# Side-chain replacements in a minibinder against a DUF2795 domain

A binder for this site must cover exposed nonpolar groups while accommodating the acidic, basic and amide side chains around them. The target is a DUF2795 domain-containing protein from Pseudonocardiaceae, and the binder is a helical chain of 75 residues. All structures and binding outcomes here are computed, and none comes from an assay.

Target sequence: MRELPVPLMGDRTSAGGRAGYYRAMTVNPIQVQKFLSGVDYPATKDDIVDTAQAQGADDDLLEVLRNLPMDQFDSPNDVSEAIGKLNDQ

Starting design: QRRRRRLSARDRRALEEFRRFLRRNYPDEEDRTAIEILIRQLERIGEEIDDDDEFLDIIEEQYDVSDEIIRRMRR

Folding the sequences together gives this model.
Amino acid sequence: MRELPVPLMGDRTSAGGRAGYYRAMTVNPIQVQKFLSGVDYPATKDDIVDTAQAQGADDDLLEVLRNLPMDQFDSPNDVSEAIGKLNDQ
Amino acid sequence: QRRRRRLSARDRRALEEFRRFLRRNYPDEEDRTAIEILIRQLERIGEEIDDDDEFLDIIEEQYDVSDEIIRRMRR
Repeated sequence: MRELPVPLMGDRTSAGGRAGYYRAMTVNPIQVQKFLSGVDYPATKDDIVDTAQAQGADDDLLEVLRNLPMDQFDSPNDVSEAIGKLNDQ
Repeated sequence: QRRRRRLSARDRRALEEFRRFLRRNYPDEEDRTAIEILIRQLERIGEEIDDDDEFLDIIEEQYDVSDEIIRRMRR
């Protein structure tokens, strides 16, 4: 069994603090890929959102996916690049 | 040749250790870019933090990293 070293975006188990601040500011692309393990590429944004929802992604993660800047993804790497663009804002 | 940043050499080496850890734990091709994006996010955070130990404390708390890996990063 493999321990995931990274939390989902928006983990709020600890109120305030500097770690909580940076966690709230960033999307964790490794956790996103966990919820996309069933996607067949090329995929549309709708395919990606539907798969993540079926895998149990929470509403905050689904909102991130809905706001990705493109509508079609040729590989998992394209999704991670899109997430990186959101995090740069 | 990369542009100079405020990230210290110690913090850069720590992120290299973390990157190796992530590559071992997420070896699949679908995670390759995700790891690079995460490391880039952490580099930007490290450029905001003046104290190397404070930066590493944030990583330890945010990512639930094992004690062994944290010790390597703090070396």

The starting design lays its second helix across the target's Pro29 and Ile30 and a helical stretch from Pro76 to Asp88. Its third helix meets the target's Arg18, Ala19, Tyr22 and Arg23. Each mutant is built on and compared with the working design, the best one up to that point.

## Q41D/E54D

The binder's Gln41 rests against the target's Asn87, and its Glu54 forms a salt bridge with the target's Arg18. Q41D/E54D greatly weakens predicted binding. No reliable complex emerges. Both replacements shorten a side chain and could put a partner out of reach, but their effects cannot be separated.

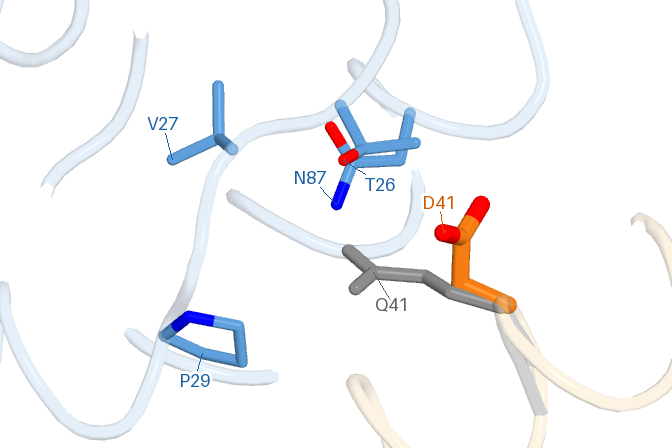
Q41D, with the mutant laid onto the earlier pose near target Thr26, Val27, Pro29 and Asn87; in close-ups the old side chain is gray, the new one orange and the target's residues blue. Each close-up shows one of several predicted models, with close polar atoms joined by dashes; the text follows the consensus of the predictions, so the two can differ.

## D31Y/E36R/I49V

In the binder, Asp31 grazes the target's Gln33, Glu36 has no stable partner, and Ile49 lies against the target's Arg18 and Tyr22. By the model's reckoning, this mutant is a stronger binder, and it becomes the working design. Tyr31 covers the target's Ile30, Gln33 and Lys34, Arg36 pairs with its Glu81, and Val49 only brushes its Tyr22. The added ring surface and complementary charge are plausible sources of the gain, though neither is isolated.

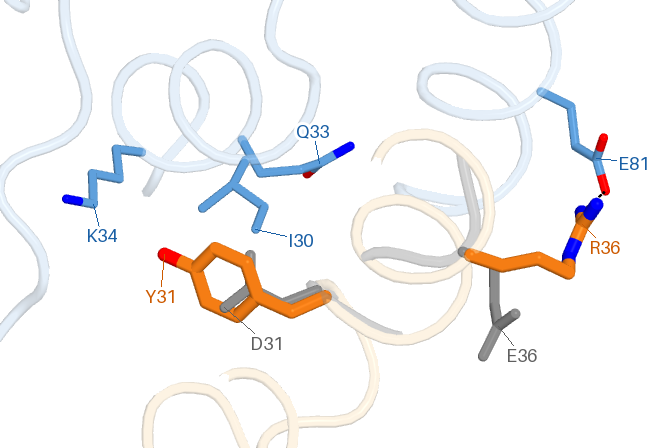
D31Y and E36R with target Ile30, Gln33, Lys34 and Glu81.

## I37V

The binder's Ile37 sits on the target's Pro29 and Gly84. Changing it by I37V has no net effect on predicted binding, and Ile37 stays. Valine keeps both contacts, although the binder's Leu38 loses touch with the target's Ile30. The extra carbon of isoleucine appears dispensable.

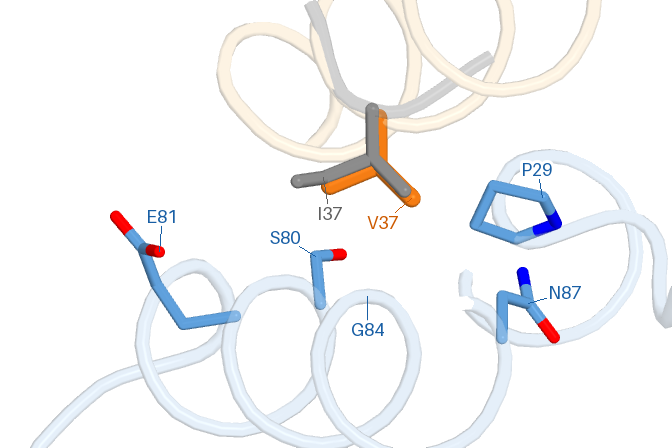
I37V with target Pro29, Ser80, Glu81, Gly84 and Asn87.

## F21L/L22I/A34S

The binder's Phe21 makes no lasting target contact, its Leu22 touches the target's Ile30, and its Ala34 fits against the target's Pro29 and Ile30. The prediction for F21L/L22I/A34S is a much worse binder. The pose moves, yet these contacts persist, and Ser34 adds hydrogen bonds to the target's Pro29 backbone and Ser80. Burying a hydroxyl may cost more than those bonds return, or the other replacements may disturb the binder's own packing.

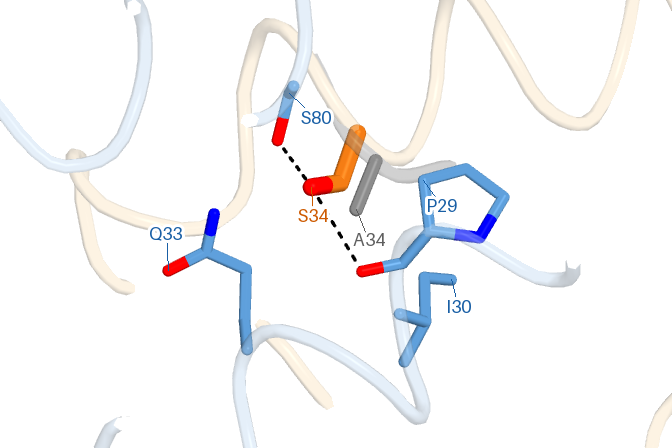
A34S with target Pro29, Ile30, Gln33 and Ser80.

## Q62N

In the working design, the binder's Gln62 only skims the target's Ala19, Tyr22 and Arg23. Q62N leaves predicted binding essentially unchanged and is not kept. Asn62 instead skims the target's Glu3, Leu4 and Pro5, so one set of marginal contacts seems to substitute for another.

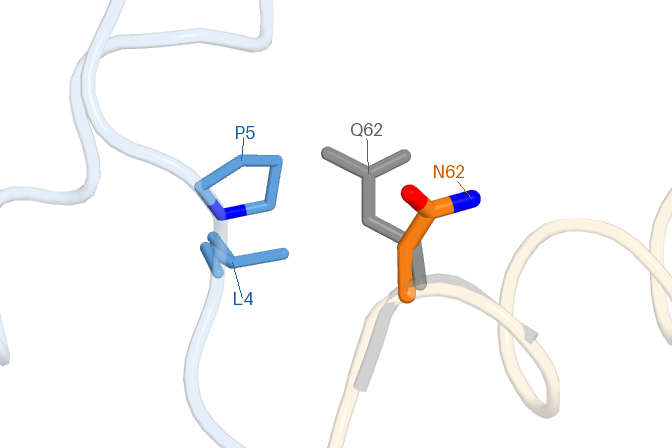
Q62N, with the old binder laid onto the new pose near target Leu4 and Pro5.

## R24L/N25Q/Y31S

The binder's Arg24 and Asn25 have no steady partners, whereas its Tyr31 covers the target's Ile30, Gln33 and Lys34. The model rates R24L/N25Q/Y31S far below the working design. None of the new residues holds the target. The binder's Tyr26 also loses the target's Lys34, and its Thr33 loses a backbone hydrogen bond to the target's Asn77. Removal of the ring is the likeliest cause, although it is not tested alone.

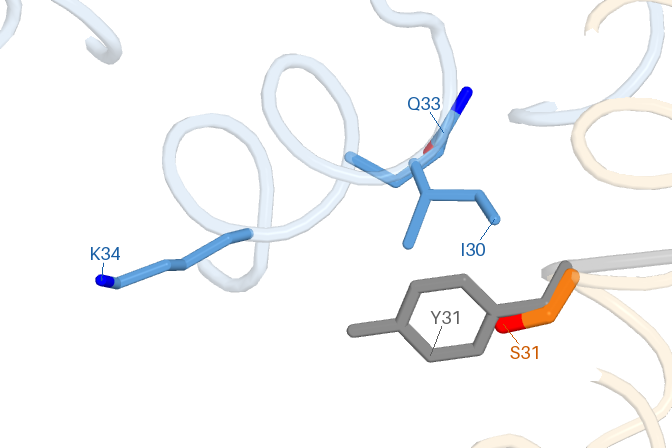
Y31S with target Ile30, Gln33 and Lys34.

## L22V/Q41H/Y63R

The binder's Leu22 contacts the target's Ile30, and its Tyr63 lightly meets the target's Asn28. Its Gln41 now lies against the target's Thr26 and Asn87 and hydrogen-bonds to the Val27 backbone. What follows from L22V/Q41H/Y63R is a predicted impairment of binding. Val22 and Arg63 find no stable partners, and His41 moves to the target's Met25. The pose shifts, parting the binder's Tyr26 and Arg36 from the target's Lys34 and Glu81. These scattered losses probably outweigh a new contact between binder Met73 and target Lys34.

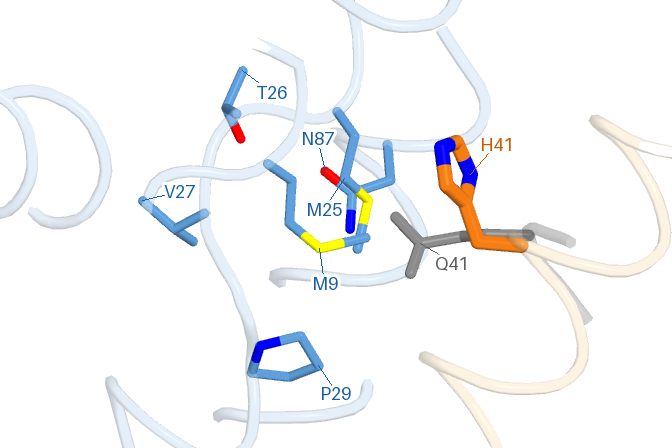
Q41H with target Met9, Met25, Thr26, Val27, Pro29 and Asn87.

## A34V

The methyl group of the binder's Ala34 lies against the target's Pro29 and Ile30. With A34V, the model predicts a far poorer binder. It finds no dependable pose. Because the replacement stands alone, it implicates position 34 directly: a branched side chain probably crowds the closely approaching target, and valine also suits a helix less well.

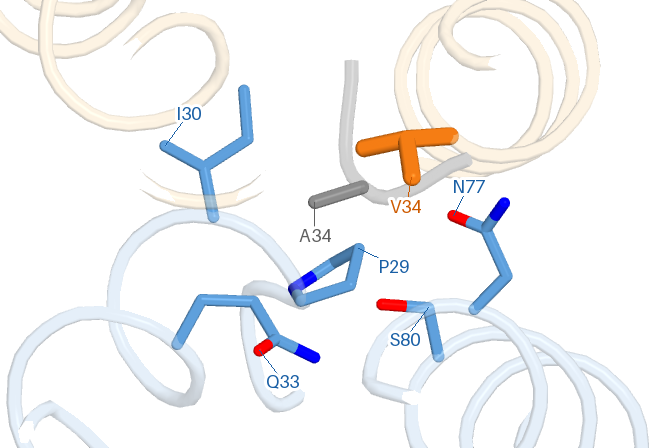
A34V with target Pro29, Ile30, Gln33, Asn77 and Ser80.

## A34M/V49I/E61L

Besides Ala34 on the target's Pro29 and Ile30, this mutant alters the binder's Val49 and Glu61, which brush the target's Tyr22 and Ala19, respectively. A34M/V49I/E61L sharply weakens predicted binding. The complex cannot be placed with confidence. Ile49 was present in the starting design, and the valine result points to crowding by Met34, but Leu61 may contribute.

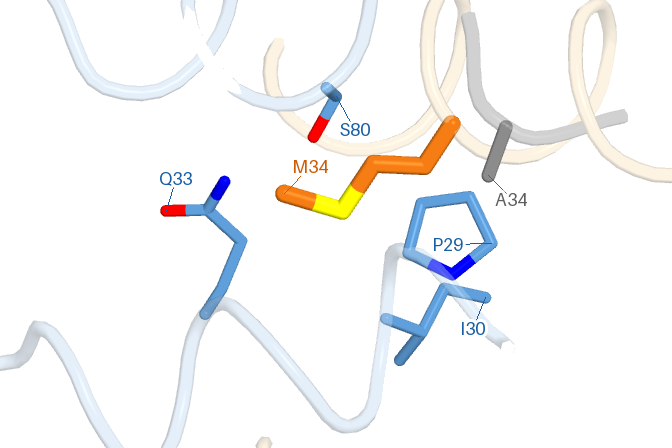
A34M with target Pro29, Ile30, Gln33 and Ser80.

## R36Y/E61A

The binder's Arg36 pairs with the target's Glu81, and its Glu61 is at the edge of the target's Ala19. By the model's estimate, R36Y/E61A binds much more weakly than the working design. No credible pose remains. Tyrosine cannot form the salt bridge, but the starting design docks without it, so the ring's bulk or the loss of Glu61 may also matter.

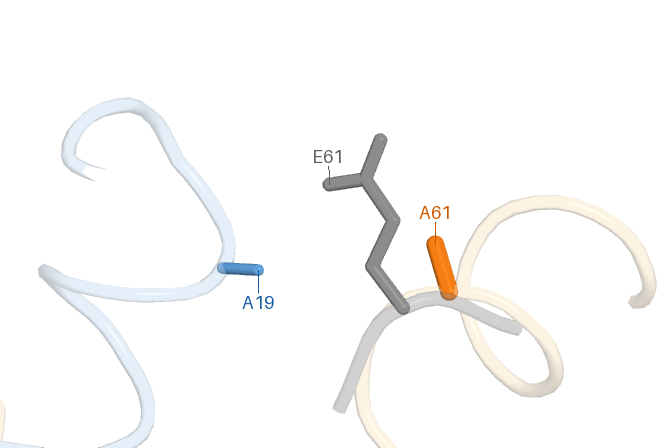
E61A, with the mutant laid onto the earlier pose near target Ala19.

## N25D/E29D

The binder's Asn25 has no regular target contact, and its Glu29 just reaches the target's Asn77. The computed consequence of N25D/E29D is no net change in binding, so the working design stands. Asp25 remains unengaged, while Asp29 hydrogen-bonds to the target's Asn77 through both side chain and backbone in a shifted pose. These bonds may merely replace bonds to water.

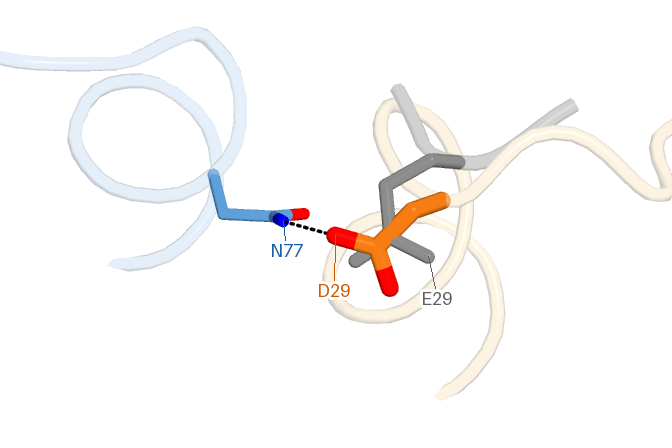
E29D with target Asn77.

## E48Y/S66W

The binder's Glu48 and Ser66 make only glancing contact with the target's Tyr22 and Arg2, respectively. E48Y/S66W gives a much worse binder in the model. Tyr48 finds no partner, while Trp66 lands on the target's Asn28 and Ile30 and the binder's Met73 reaches the target's Lys34. The pose shifts, breaking the hydrogen bond from binder Tyr26 to target Lys34 and the salt bridge from binder Arg40 to target Asp88. The new packing apparently comes at the expense of established polar contacts.

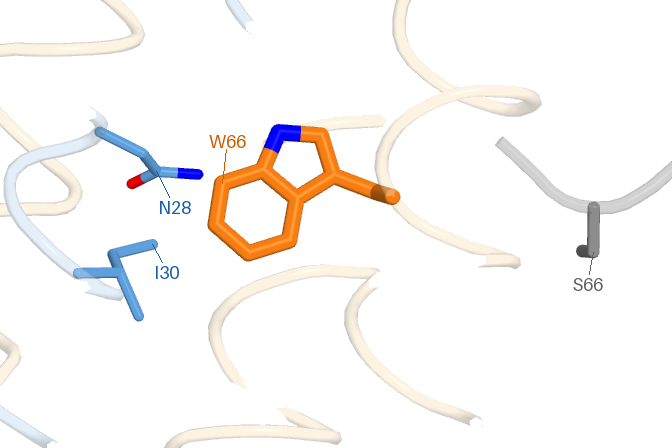
S66W, with the old binder laid onto the new pose near target Asn28 and Ile30.

## Y26W/E48D

The binder's Tyr26 lies against the target's Ile30 and Lys34 and hydrogen-bonds to the lysine, while its Glu48 grazes the target's Tyr22. Y26W/E48D weakens predicted binding. Trp26 retains only Ile30, Asp48 has no steady contact, and the displaced binder loses its Arg40 bridge to the target's Asp88. A larger ring lacking the hydroxyl may suit Lys34 poorly, though Asp48 could share responsibility.

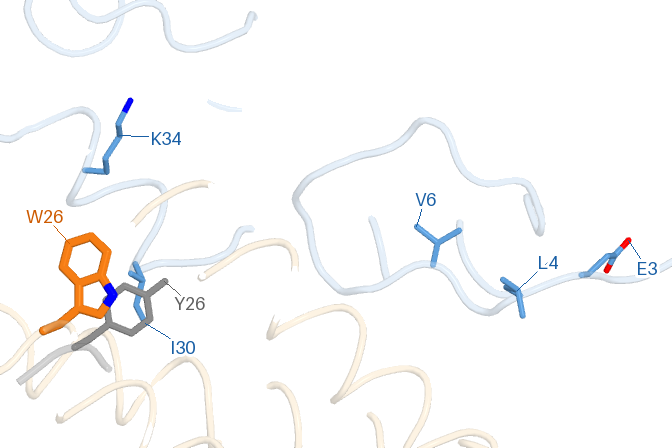
Y26W with target Glu3, Leu4, Val6, Ile30 and Lys34.

## I37Y/I45Y/V65F

The binder's Ile37 rests on the target's Pro29 and Gly84, its Ile45 rests on the target's Tyr22, and its Val65 has no consistent partner. The model judges I37Y/I45Y/V65F a far weaker binder than the working design. It yields no trustworthy complex. Aromatic rings probably overfill spaces suited to aliphatic groups, but no single replacement can be blamed.

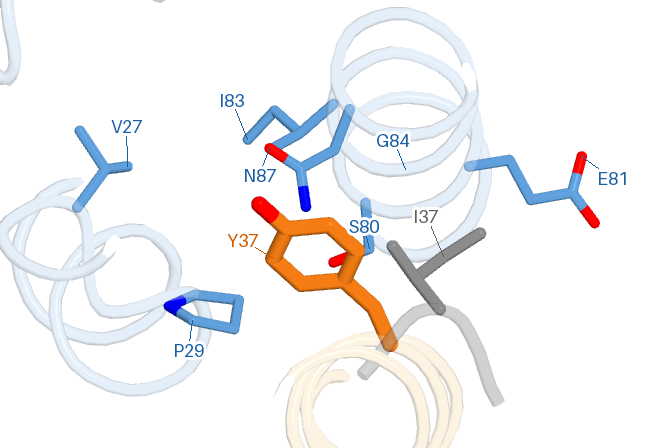
I37Y with target Val27, Pro29, Ser80, Glu81, Ile83, Gly84 and Asn87.

## A34E

A34E puts a charged group where the binder's Ala34 meets the target's Pro29 and Ile30. The predicted result is impaired binding. Glu34 keeps both contacts, reaches the target's Gln33 and hydrogen-bonds to its Ser80. However, the pose shifts, separating binder Tyr26 from target Lys34 and binder Glu30 from target Pro76. Glutamate does less harm than the smaller valine, perhaps because it can bend toward polar partners, so size alone does not explain this position.

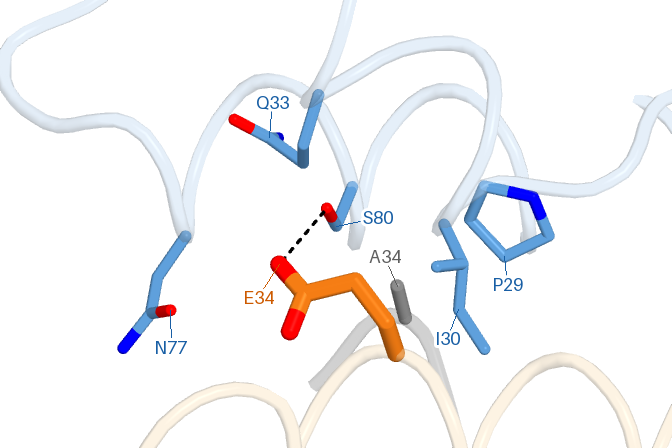
A34E with target Pro29, Ile30, Gln33, Asn77 and Ser80.

## Q41Y

The binder's Gln41 contacts the target's Thr26 and Asn87 and bonds to its Val27 backbone. For Q41Y, the prediction is a drastically worse binder. No convincing pose is found. A rigid ring probably fits this polar gap badly, an inference consistent with the earlier mutant carrying histidine here.

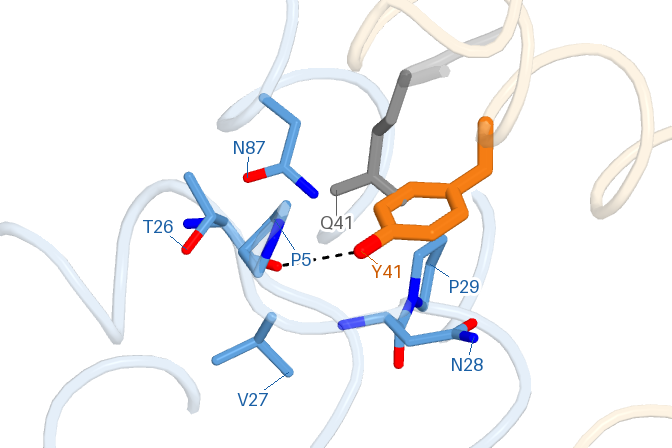
Q41Y with target Pro5, Thr26, Val27, Asn28, Pro29 and Asn87.

## L38A

The binder's Leu38 presses against the target's Pro29 and Ile30. L38A improves predicted binding and is carried into the working design. Ala38 touches only Pro29, and the binder's Leu22 also leaves Ile30. In the shifted pose, however, the binder's Ile58 meets the target's Ala19, and its Glu48 and Gln62 gain backbone-mediated hydrogen bonds with the target's Arg18 and Tyr22, respectively. Removing bulk seems to let the binder settle against that target helix.

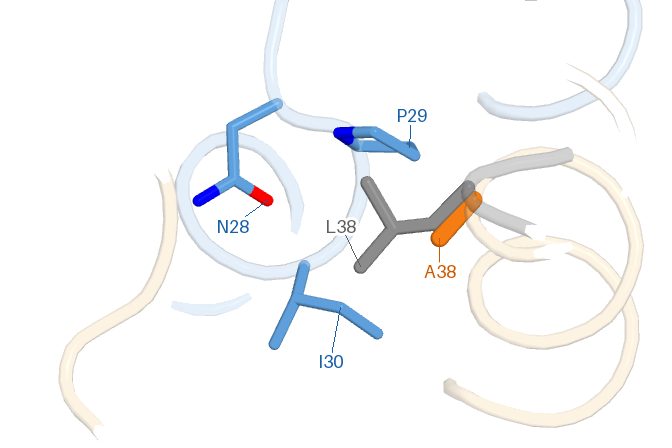
L38A with target Asn28, Pro29 and Ile30.

## Q41D/D57E

The binder's Gln41 now touches only the target's Thr26, and its Asp57 has no stable partner. By the model's reckoning, Q41D/D57E is a stronger binder and becomes the working design. Asp41 contacts the target's Thr26 and hydrogen-bonds to its Asn87, while Glu57 brushes its Ala15 and Ala19. The binder's Arg40 gains a bond to the target's Gly84 backbone, its Gln62 switches from the target's Tyr22 backbone to that of Thr26, and its Ala38 leaves the target's Pro29.

Q41D also appeared in the poorly rated Q41D/E54D mutant. The difference may reflect retention of Glu54, the intervening replacements or Glu57, so aspartate cannot take sole credit.

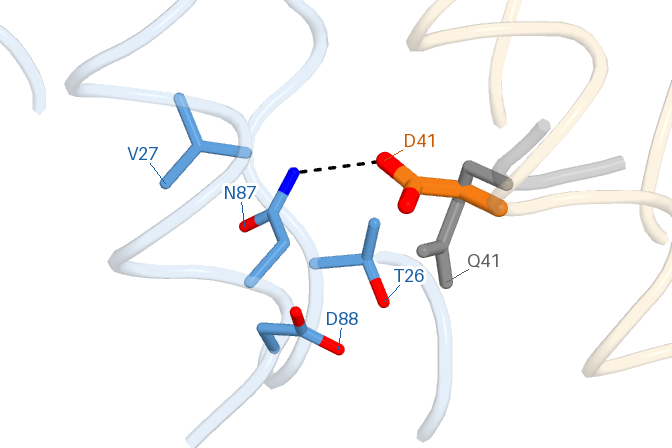
Q41D with target Thr26, Val27, Asn87 and Asp88.

## I37V/I70V

The binder's Ile37 still lies on the target's Pro29 and Gly84, and its Ile70 makes no lasting target contact. Changing both by I37V/I70V has no net predicted effect on binding, and neither replacement is kept. Val37 preserves both contacts and Val70 gains none, again suggesting that valine suffices at position 37.

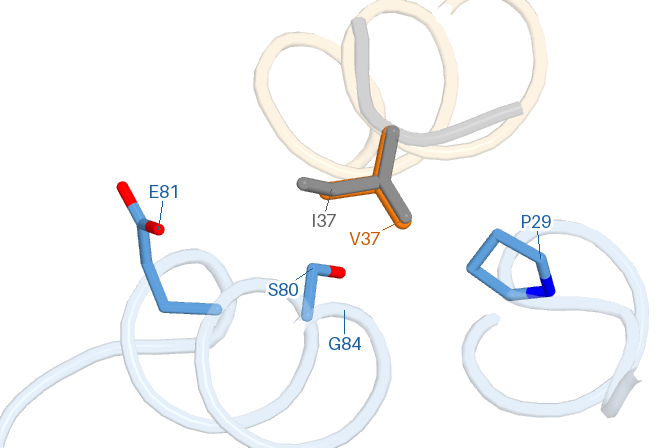
I37V with target Pro29, Ser80, Glu81 and Gly84.

## The final design

The best design carries D31Y/E36R/L38A/Q41D/I49V/D57E. It is predicted to bind far better than the starting design, with a confidently modelled interface.

Final sequence: QRRRRRLSARDRRALEEFRRFLRRNYPDEEYRTAIRIAIRDLERIGEEVDDDDEFLEIIEEQYDVSDEIIRRMRR

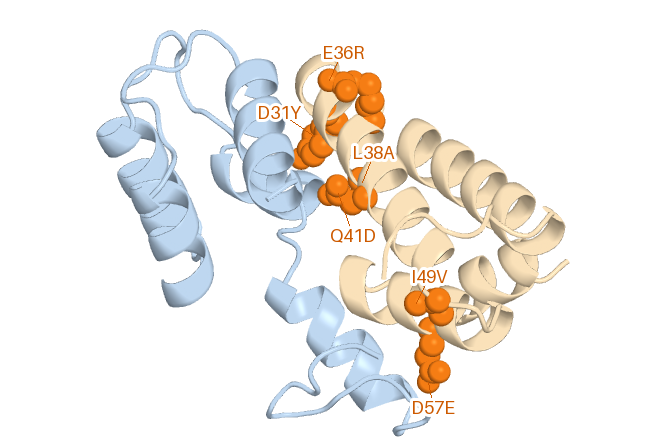
The final complex, with the target pale blue, the binder pale orange and side chains that differ from the start as orange spheres.

## What the target wants from a binder

Around the target's Pro29, the predictions favor compact nonpolar binder residues: alanine at 34 and 38, and isoleucine or valine at 37. Beside them, tyrosines at binder positions 26 and 31 cover the target's Ile30 and Lys34.

Along the target's acidic helix, the favored design places Arg36 opposite Glu81 and both Arg40 and Arg44 opposite Asp88, with Thr33 and Asp41 hydrogen-bonding to Asn77 and Asn87. On the target's basic helix the charges reverse, with binder Glu54 and Glu61 pairing with Arg18 and Arg23. The binder's Ile45, Val49 and Ile58 pack around the target's Tyr22, and its Gln62 bonds to nearby target backbone. Most of these roles are read from the modelled complex and are not isolated by single replacements.

The predictions argue most directly against valine or glutamate at binder position 34, leucine at 38 and tyrosine at 41. Combined replacements also caution against removing Tyr31, shortening Glu54 or adding several large rings. New hydrogen bonds or packing do not by themselves improve predicted binding, particularly when they displace the binder from contacts it already makes.